# Side-chain changes in an antibody Fv against an HxlR-type helix-turn-helix protein

The starting design is an antibody Fv that sits against a helix and neighbouring strand of its target, an HTH hxlR-type domain-containing protein from Bacillales. All structures and outcomes described here are computed, and none comes from an experiment.

Target: MALSRKKPCEELSKLEKILISIDGRYTPLLILALEKNHRFSDLLRRLPEANKQSLSTALKQLIKYEIVFKDVIKESAPQHIEYGLTEKGKRVRGVLLQMSEIL

Starting design: VH: QVQLVQSGGEVKKPGASVKVSCKASGYSFDNYPLSWVRQAPGQGLEWMGWIYAFLDETKYAQKVQGRVSMTIDTHTSTANMELRSLRSDDTAVYYCAKMPYDTGPIRYRNPMGVWGQGTTVTVSS VL: DVVMTQSPLSLPVTLGQPASISCRSSQSLLHSNGNTYLSWFQQRPGQSPRRLIYKASNRDSGVPDRFSGSGSGTDFTLKISRVEAEDVGVYYCMQDLQEPFTFGGGTKVEIK

The predicted pose of the binder on its target:
Amino acid sequence: MALSRKKPCEELSKLEKILISIDGRYTPLLILALEKNHRFSDLLRRLPEANKQSLSTALKQLIKYEIVFKDVIKESAPQHIEYGLTEKGKRVRGVLLQMSEIL
Amino acid sequence: QVQLVQSGGEVKKPGASVKVSCKASGYSFDNYPLSWVRQAPGQGLEWMGWIYAFLDETKYAQKVQGRVSMTIDTHTSTANMELRSLRSDDTAVYYCAKMPYDTGPIRYRNPMGVWGQGTTVTVSS
Amino acid sequence: DVVMTQSPLSLPVTLGQPASISCRSSQSLLHSNGNTYLSWFQQRPGQSPRRLIYKASNRDSGVPDRFSGSGSGTDFTLKISRVEAEDVGVYYCMQDLQEPFTFGGGTKVEIK
Repeated sequence: MALSRKKPCEELSKLEKILISIDGRYTPLLILALEKNHRFSDLLRRLPEANKQSLSTALKQLIKYEIVFKDVIKESAPQHIEYGLTEKGKRVRGVLLQMSEIL
Repeated sequence: QVQLVQSGGEVKKPGASVKVSCKASGYSFDNYPLSWVRQAPGQGLEWMGWIYAFLDETKYAQKVQGRVSMTIDTHTSTANMELRSLRSDDTAVYYCAKMPYDTGPIRYRNPMGVWGQGTTVTVSS
Repeated sequence: DVVMTQSPLSLPVTLGQPASISCRSSQSLLHSNGNTYLSWFQQRPGQSPRRLIYKASNRDSGVPDRFSGSGSGTDFTLKISRVEAEDVGVYYCMQDLQEPFTFGGGTKVEIK
């Protein structure tokens, strides 16, 4: 098996970007919990060991890296906001599910 | 009714700073990025940057990087853009604009684009 | 930076006749999510810009159906099927695929 000298540099950079995007205790768990769109309160119930701040921080990170999208369904009070996976996020979720099957 | 209302026009000398305000009503700044765009007299539109309060994130156009600061006060629904070290070619009408941040499904939501009325900044010696 | 090139720079039109404005980008505006990040704006004399079209072909709410956007990749067109007096102004294309967001140079539409 021969190693490509160009491919290892590019592949390592892409891997680093993915690992940074899901870094943290709750970011991969949030991705798994988003099998469909959910409100923030739904995600809190699904991840009972997370508090509001830690969940919010993880959610904002995933939005920054375009793994999760935020949908403002109703802007006026009471606001209705849901979160879901982008196409990139769905692919990341598929990989995470395969990883969880290893154990 | 969604509105963006900007502060009044200003006349400045080269080397000074200017601060343009933009006040939102009818929506929360948290939900959408706010862009700043300027238009020199008789010229086209030039994007200066955006701020997204939800993510606590800003992006500046390279032409104004280092001279511009954008902030949002969500309690007063007021955004500020400060441009420092003014030059004569900074003379323009400055707009704030609510822009969609749409990374979701193709036909997810159609948030209306809303622009402030513009603020004329004149830089002359 | 993505360069946006509009043509024509000036477009005199006859009331009731069609008008067509071209915009070309220096690189594809297609995102991996399937969206094409090209918008069209109208600026009437003395007014702020108004969005007409987003994601290449979607009309914004409240925009008359005589406006339509088309194109893909790097070549885009804004069409007005029947020009009305209130359509006078400058039209801009813009890409918001990547920062810095960039505008075309504008097309001034005037009634003959």

Residues are numbered sequentially along each chain, not by an antibody scheme. The heavy chain makes the starting interface. In CDR-H1, heavy Asp30 and Asn31 hydrogen-bond to target Lys70, and heavy Tyr32 to target Glu75. In CDR-H2, heavy Phe54 and Leu55 rest on the target helix around Ile63. CDR-H3 reaches from target Glu66 to Ile73, with a salt bridge between heavy Arg109 and target Asp71. Each variant is compared with the parent sequence, the best design up to that point.

## 1. Heavy Asp30Arg

With heavy Asp30Arg, the Fv is expected to be a weaker binder. The backbone of this CDR-H1 aspartate hydrogen-bonds to target Lys70, whereas the variant cannot be placed reliably. A positive charge near the lysine may be unwelcome, although arginine also changes the bulk.

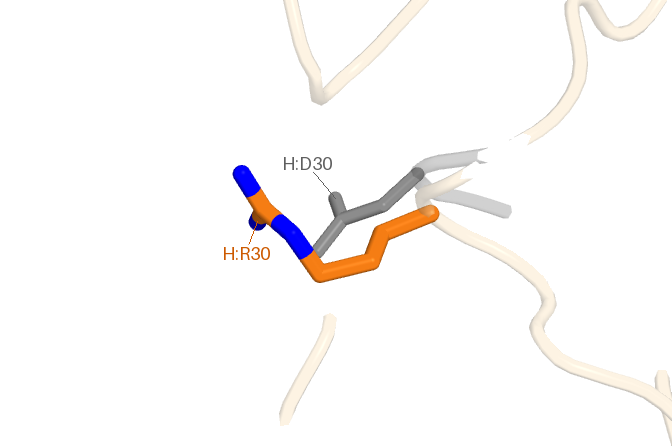
Heavy Asp30Arg, with no target residue near enough to draw; close-ups show old side chains in gray, new ones in orange and target residues in blue. Dashes in these pictures mark polar contacts in a single prediction; the text goes by what most predictions agree on, which may be fewer bonds.

## 2. Heavy Asn31Asp

Heavy Asn31Asp is expected to give a much weaker binder. The CDR-H1 asparagine hydrogen-bonds to target Lys70 and lies against Val72, and with aspartate no dependable complex emerges. The two side chains are similar in size, which suggests that the site prefers a neutral amide despite the nearby lysine.

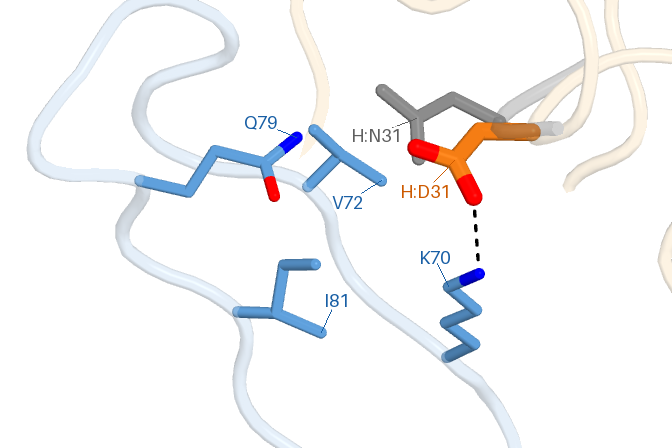
Heavy Asn31Asp with target Lys70, Val72, Gln79 and Ile81.

## 3. Heavy Ser28Asp

A weaker binder is expected from heavy Ser28Asp. The CDR-H1 serine only grazes target Gln79, yet replacing it leaves the binding position uncertain. So faint a contact does not explain the result.

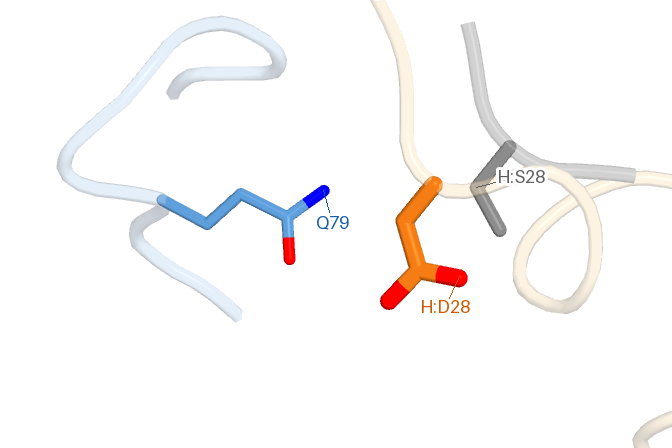
Heavy Ser28Asp beside target Gln79.

## 4. Heavy Asn31Ser and Arg109Tyr

The variant combining heavy Asn31Ser and Arg109Tyr is expected to be a much weaker binder, and has no reliable placement. Serine may be too short to reproduce the asparagine's contacts with target Lys70 and Val72. In CDR-H3, tyrosine lacks the charge that pairs arginine with target Asp71. Either change could be responsible.

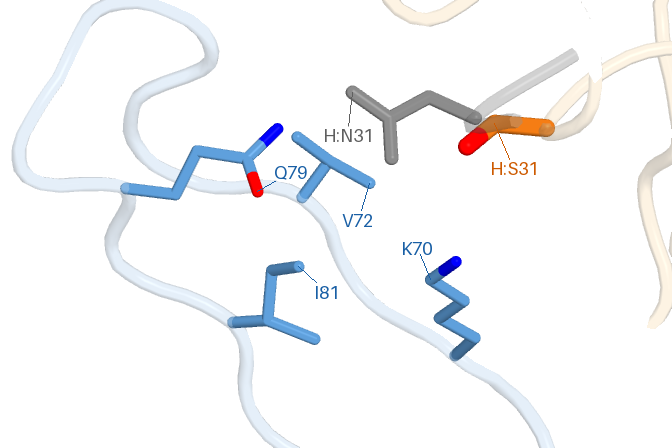
Heavy Asn31Ser with target Lys70, Val72, Gln79 and Ile81.

## 5. Heavy Phe54Tyr and Tyr101Arg

Together, heavy Phe54Tyr and Tyr101Arg are expected to leave binding about the same. The CDR-H2 ring still lies against target Lys60, Ile63 and Lys70, and its backbone now bonds to Lys60. In CDR-H3, arginine trades marginal helix contacts for a salt bridge with target Glu66. Heavy Ser28 gains hydrogen bonds to target Glu75, as does light Ser32 to target Arg91, while heavy Asp30 loses its bond. These additions bring no net advantage, and the parent sequence stays.

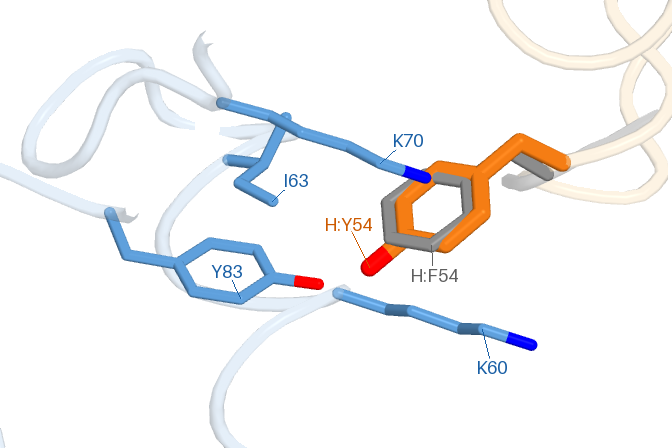
Heavy Phe54Tyr with target Lys60, Ile63, Lys70 and Tyr83.

## 6. Heavy Tyr108Gly and Arg109Leu

Heavy Tyr108Gly with Arg109Leu is expected to make a weaker binder. In the parent sequence, the tyrosine covers target Phe69 and Asp71, while the arginine pairs with Asp71 and leans on Ile73. The variant has no well-defined position, plausibly because CDR-H3 loses both a ring and a charge.

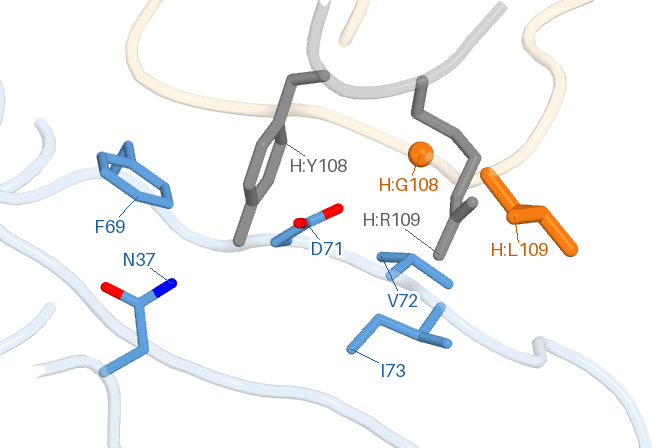
Heavy Tyr108Gly and Arg109Leu with target Asn37, Phe69, Asp71, Val72 and Ile73.

## 7. Heavy Tyr101Val

With heavy Tyr101Val, the Fv is expected to be a stronger binder. The tyrosine only brushes target Ile63 and Lys64, and valine makes no lasting contact, but the Fv shifts. Heavy Pro105 now meets target Ile63 and Glu66 and forms a main-chain hydrogen bond with Lys70. Heavy Asn31 loses target Val72, and heavy Leu55 loses target Lys60 and Ile63. The smaller side chain may help indirectly, by letting CDR-H3 settle along the strand. This variant becomes the parent sequence.

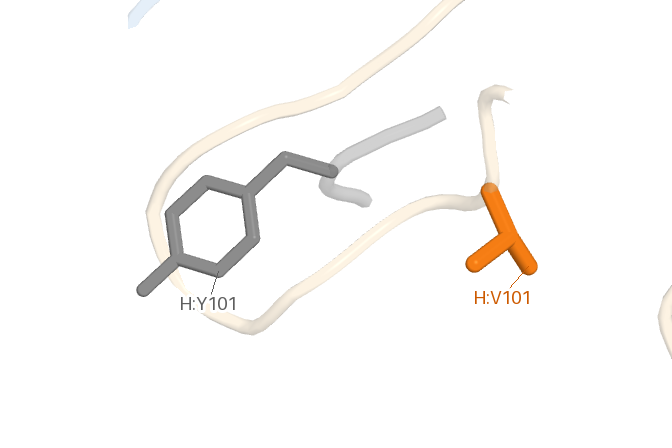
Heavy Tyr101Val, with the earlier binder superposed on the new pose and no target residue near enough to draw.

## 8. Heavy Arg107Trp and Arg109Val

A much weaker binder is expected when heavy Arg107Trp and Arg109Val are combined. Both CDR-H3 arginines pair their backbones with the target strand, Arg107 at target Lys70 and Val72, and Arg109 at Val72. Their side chains cover target Phe69, Asp71 and Ile73. The variant yields no trustworthy complex, perhaps because neither hydrophobic replacement can preserve the salt bridge to Asp71.

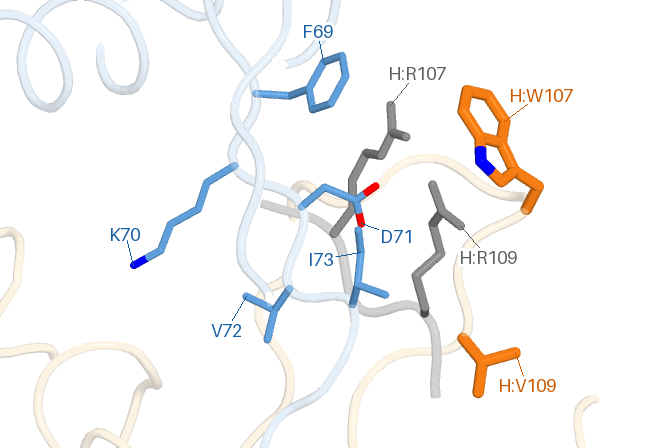
Heavy Arg107Trp and Arg109Val, superposed on the earlier pose, with target Phe69, Lys70, Asp71, Val72 and Ile73.

## 9. Heavy Tyr27Arg and Tyr32Arg

Heavy Tyr27Arg and Tyr32Arg together are expected to give a much weaker binder, whose placement is unresolved. In CDR-H1, Tyr27 scarcely reaches target Glu75, whereas Tyr32 hydrogen-bonds to it and packs against both it and Val72. Opposite charge seems a poor substitute for that fitted ring, though the two changes cannot be separated.

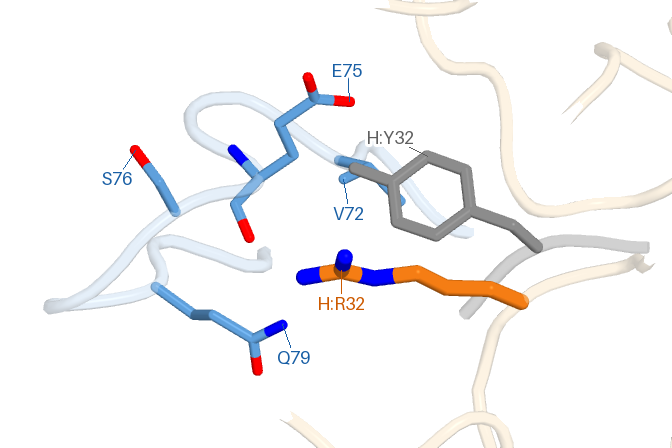
Heavy Tyr32Arg, superposed on the earlier pose, with target Val72, Glu75, Ser76 and Gln79.

## 10. Heavy Asp30Glu

The heavy Asp30Glu variant is expected to be a weaker binder. The backbone bond to target Lys70 disappears, and glutamate finds no steady partner. Since arginine also fares poorly here, length or loop geometry may matter more than charge.

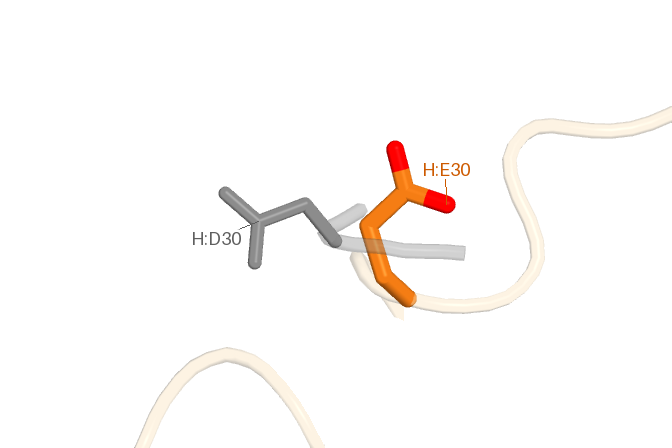
Heavy Asp30Glu, with no target residue near enough to draw.

## 11. Heavy Asn31Thr

Heavy Asn31Thr is expected to produce a much weaker binder. Asparagine now hydrogen-bonds to both target Lys70 and Gln79, while the threonine variant cannot be positioned with confidence. A short, branched side chain probably lacks the amide's reach.

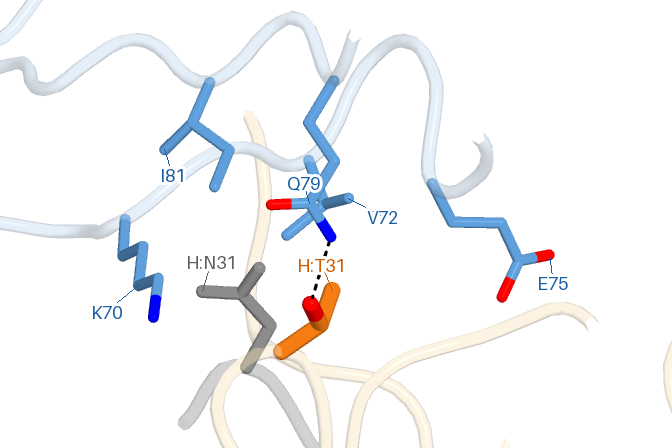
Heavy Asn31Thr with target Lys70, Val72, Glu75, Gln79 and Ile81.

## 12. Heavy Asn110Lys

A weaker binder is expected with heavy Asn110Lys. The CDR-H3 asparagine lightly touches target Ile73, and lysine holds no stable contact. The Fv shifts, restoring heavy Asn31 against target Val72 and heavy Leu55 against target Lys60. Heavy Pro105, however, loses everything it gained in variant 7, which may account for the decline.

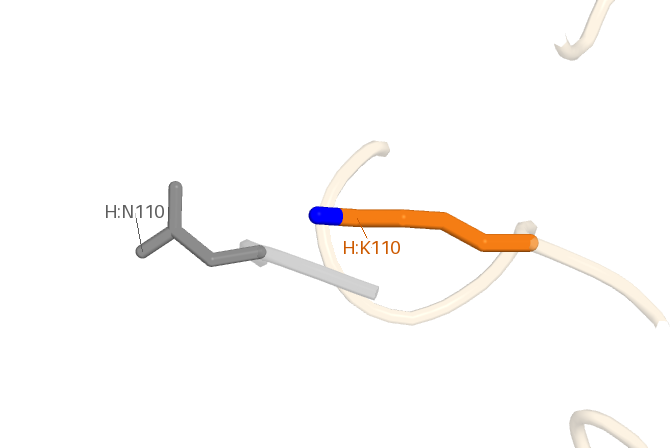
Heavy Asn110Lys, with the earlier binder superposed on the new pose and no target residue near enough to draw.

## 13. Heavy Pro105Tyr and Met112Glu

The pairing of heavy Pro105Tyr and Met112Glu in CDR-H3 is expected to give a stronger binder. Tyrosine keeps proline's contacts with target Ile63, Glu66 and Lys70, and may offer them more surface. Glutamate replaces a methionine that skims target Glu75, bringing like charges close together, ordinarily a liability. Heavy Leu55 regains target Lys60 and Ile63, and heavy Ile106 reaches target Val72, while heavy Phe54 leaves target Lys70. Neither change can be credited alone, and both enter the parent sequence.

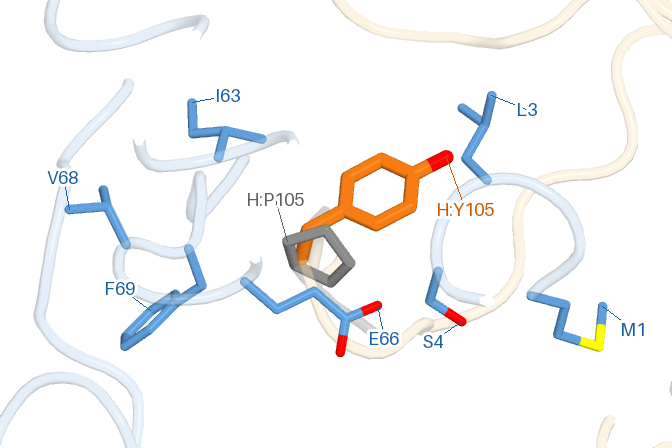
Heavy Pro105Tyr with target Met1, Leu3, Ser4, Ile63, Glu66, Val68 and Phe69.

## 14. Heavy Asn31Gln and Ile106Gln

With heavy Asn31Gln and Ile106Gln, the Fv is expected to be a stronger binder. Gln31 retains an amide and bonds to target Lys70 through both side chain and backbone, while heavy Asp30 loses its bond. In CDR-H3, Gln106 lies against target Lys70 and Val72 as isoleucine does. Heavy Ser28 gains a bond to target Gln79, and heavy Tyr32 packs against target Val72 and switches its bond to the backbone of Glu75. The longer amide may improve the seating of CDR-H1, but its contribution is not isolated. Both changes are carried forward.

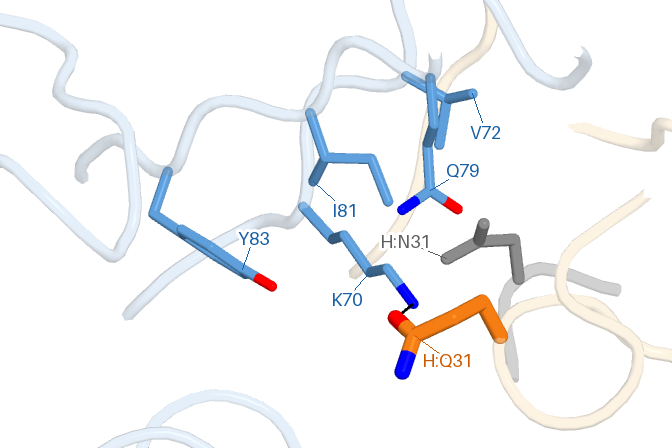
Heavy Asn31Gln with target Lys70, Val72, Gln79, Ile81 and Tyr83.

## 15. Heavy Ala53Pro and Tyr108His

Heavy Ala53Pro with Tyr108His is expected to make a much weaker binder. Position 53, in CDR-H2, has no lasting target contact either way. Histidine stays against target Val72 but exchanges tyrosine's packing on Glu75 for a hydrogen bond. Heavy Tyr32 and Lys98 also lose contacts with target Glu75, and heavy Gln106 with target Val72. The smaller ring may support this cluster less well, although proline could also distort its loop.

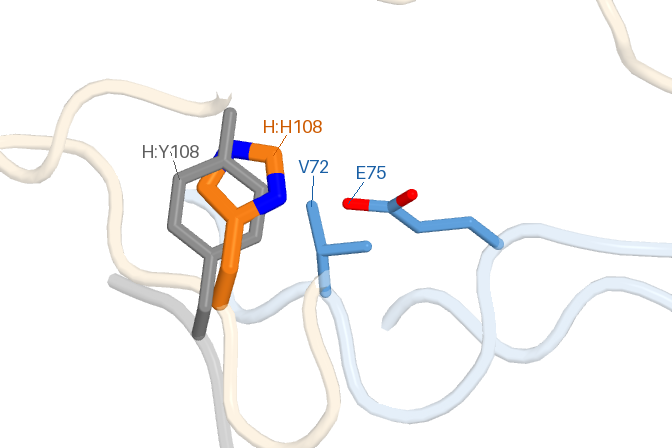
Heavy Tyr108His with target Val72 and Glu75.

## 16. Heavy Gln106Gly and Glu112Lys

A much weaker binder is expected from heavy Gln106Gly and Glu112Lys. Glycine gives up the packing against target Lys70 and Val72. In the parent sequence, Glu112 now lies against target Glu75, bonds to it through its own backbone and hydrogen-bonds to Ser76; lysine keeps none of this. Heavy Tyr105 gains target Lys64, but heavy Tyr32, Lys98 and Pro100 all lose contacts with target Glu75. Local fit appears to outweigh simple charge matching, though glycine may contribute to the loss.

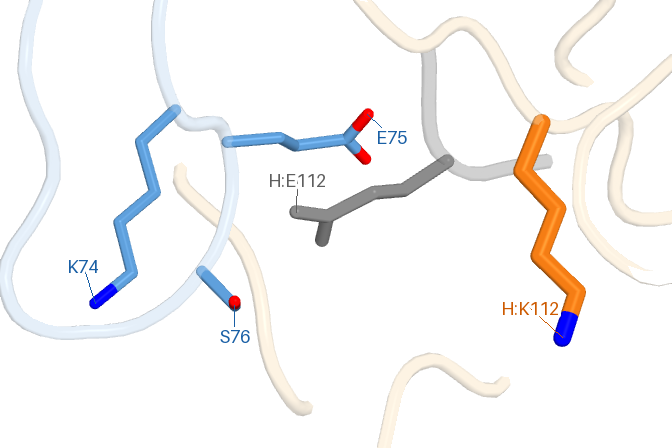
Heavy Glu112Lys with target Lys74, Glu75 and Ser76.

## 17. Heavy Pro33Tyr and Tyr108His

The variant with heavy Pro33Tyr and Tyr108His is expected to be a much weaker binder. Neither residue at CDR-H1 position 33 engages the target steadily, and histidine again swaps packing on target Glu75 for a hydrogen bond. Heavy Ser28 and Leu55 lose bonds to target Gln79 and Lys64, respectively, and heavy Pro100 leaves target Glu75. The recurrence casts suspicion on histidine, but it is never tested alone.

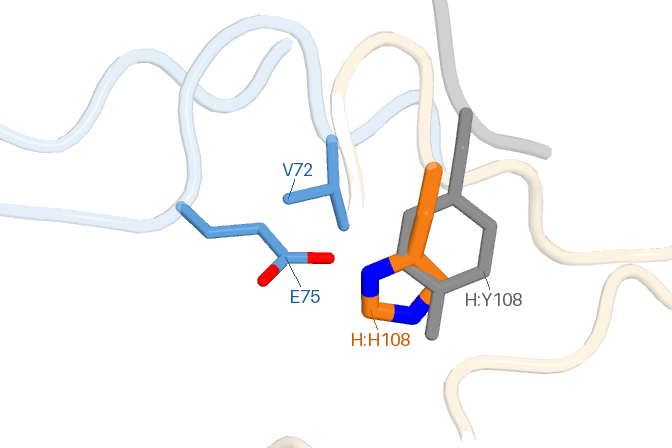
Heavy Tyr108His beside target Val72 and Glu75.

## The best design and what the target favors

Variant 14 is the best design, carrying heavy Asn31Gln, Tyr101Val, Pro105Tyr, Ile106Gln and Met112Glu. It is expected to be a much stronger binder than the starting design, and its interface is predicted with confidence.

Final design: VH: QVQLVQSGGEVKKPGASVKVSCKASGYSFDQYPLSWVRQAPGQGLEWMGWIYAFLDETKYAQKVQGRVSMTIDTHTSTANMELRSLRSDDTAVYYCAKMPVDTGYQRYRNPEGVWGQGTTVTVSS VL: DVVMTQSPLSLPVTLGQPASISCRSSQSLLHSNGNTYLSWFQQRPGQSPRRLIYKASNRDSGVPDRFSGSGSGTDFTLKISRVEAEDVGVYYCMQDLQEPFTFGGGTKVEIK

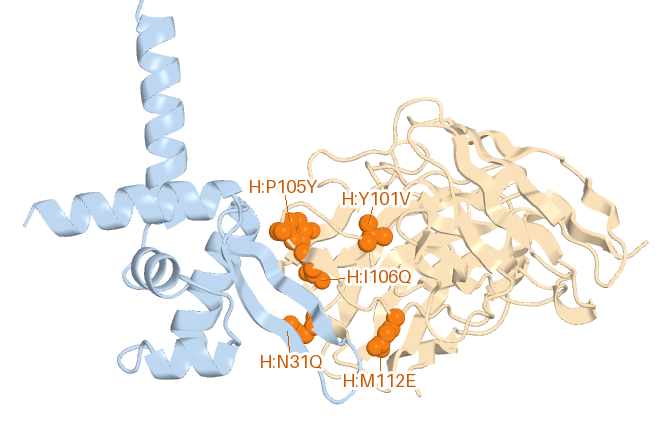
The whole final complex, with the target pale blue, the binder pale orange and side chains that differ from the start as orange spheres.

The predictions favor a CDR-H3 that pairs its backbone with target Lys70 and Val72 through heavy positions 105, 107 and 109. Arginines at heavy 107 and 109 complement target Asp71, and a small residue at heavy 101 appears to help the loop settle. The helix around target Ile63 takes aromatic or hydrophobic side chains at heavy 54, 55 and 105, while target Lys70 suits an amide at heavy 31. Around target Val72 and Glu75, the favored arrangement has tyrosines at heavy 32 and 108, lysine at 98 and glutamate at 112.

The predictions disfavor acidic or short hydroxyl side chains at heavy 31, longer residues at 30, aspartate at 28 and lysine at 110. On the evidence of paired changes, they also argue against removing the CDR-H3 arginines, shrinking heavy 106 or 108, or adding positive charges merely because target Glu75 is near.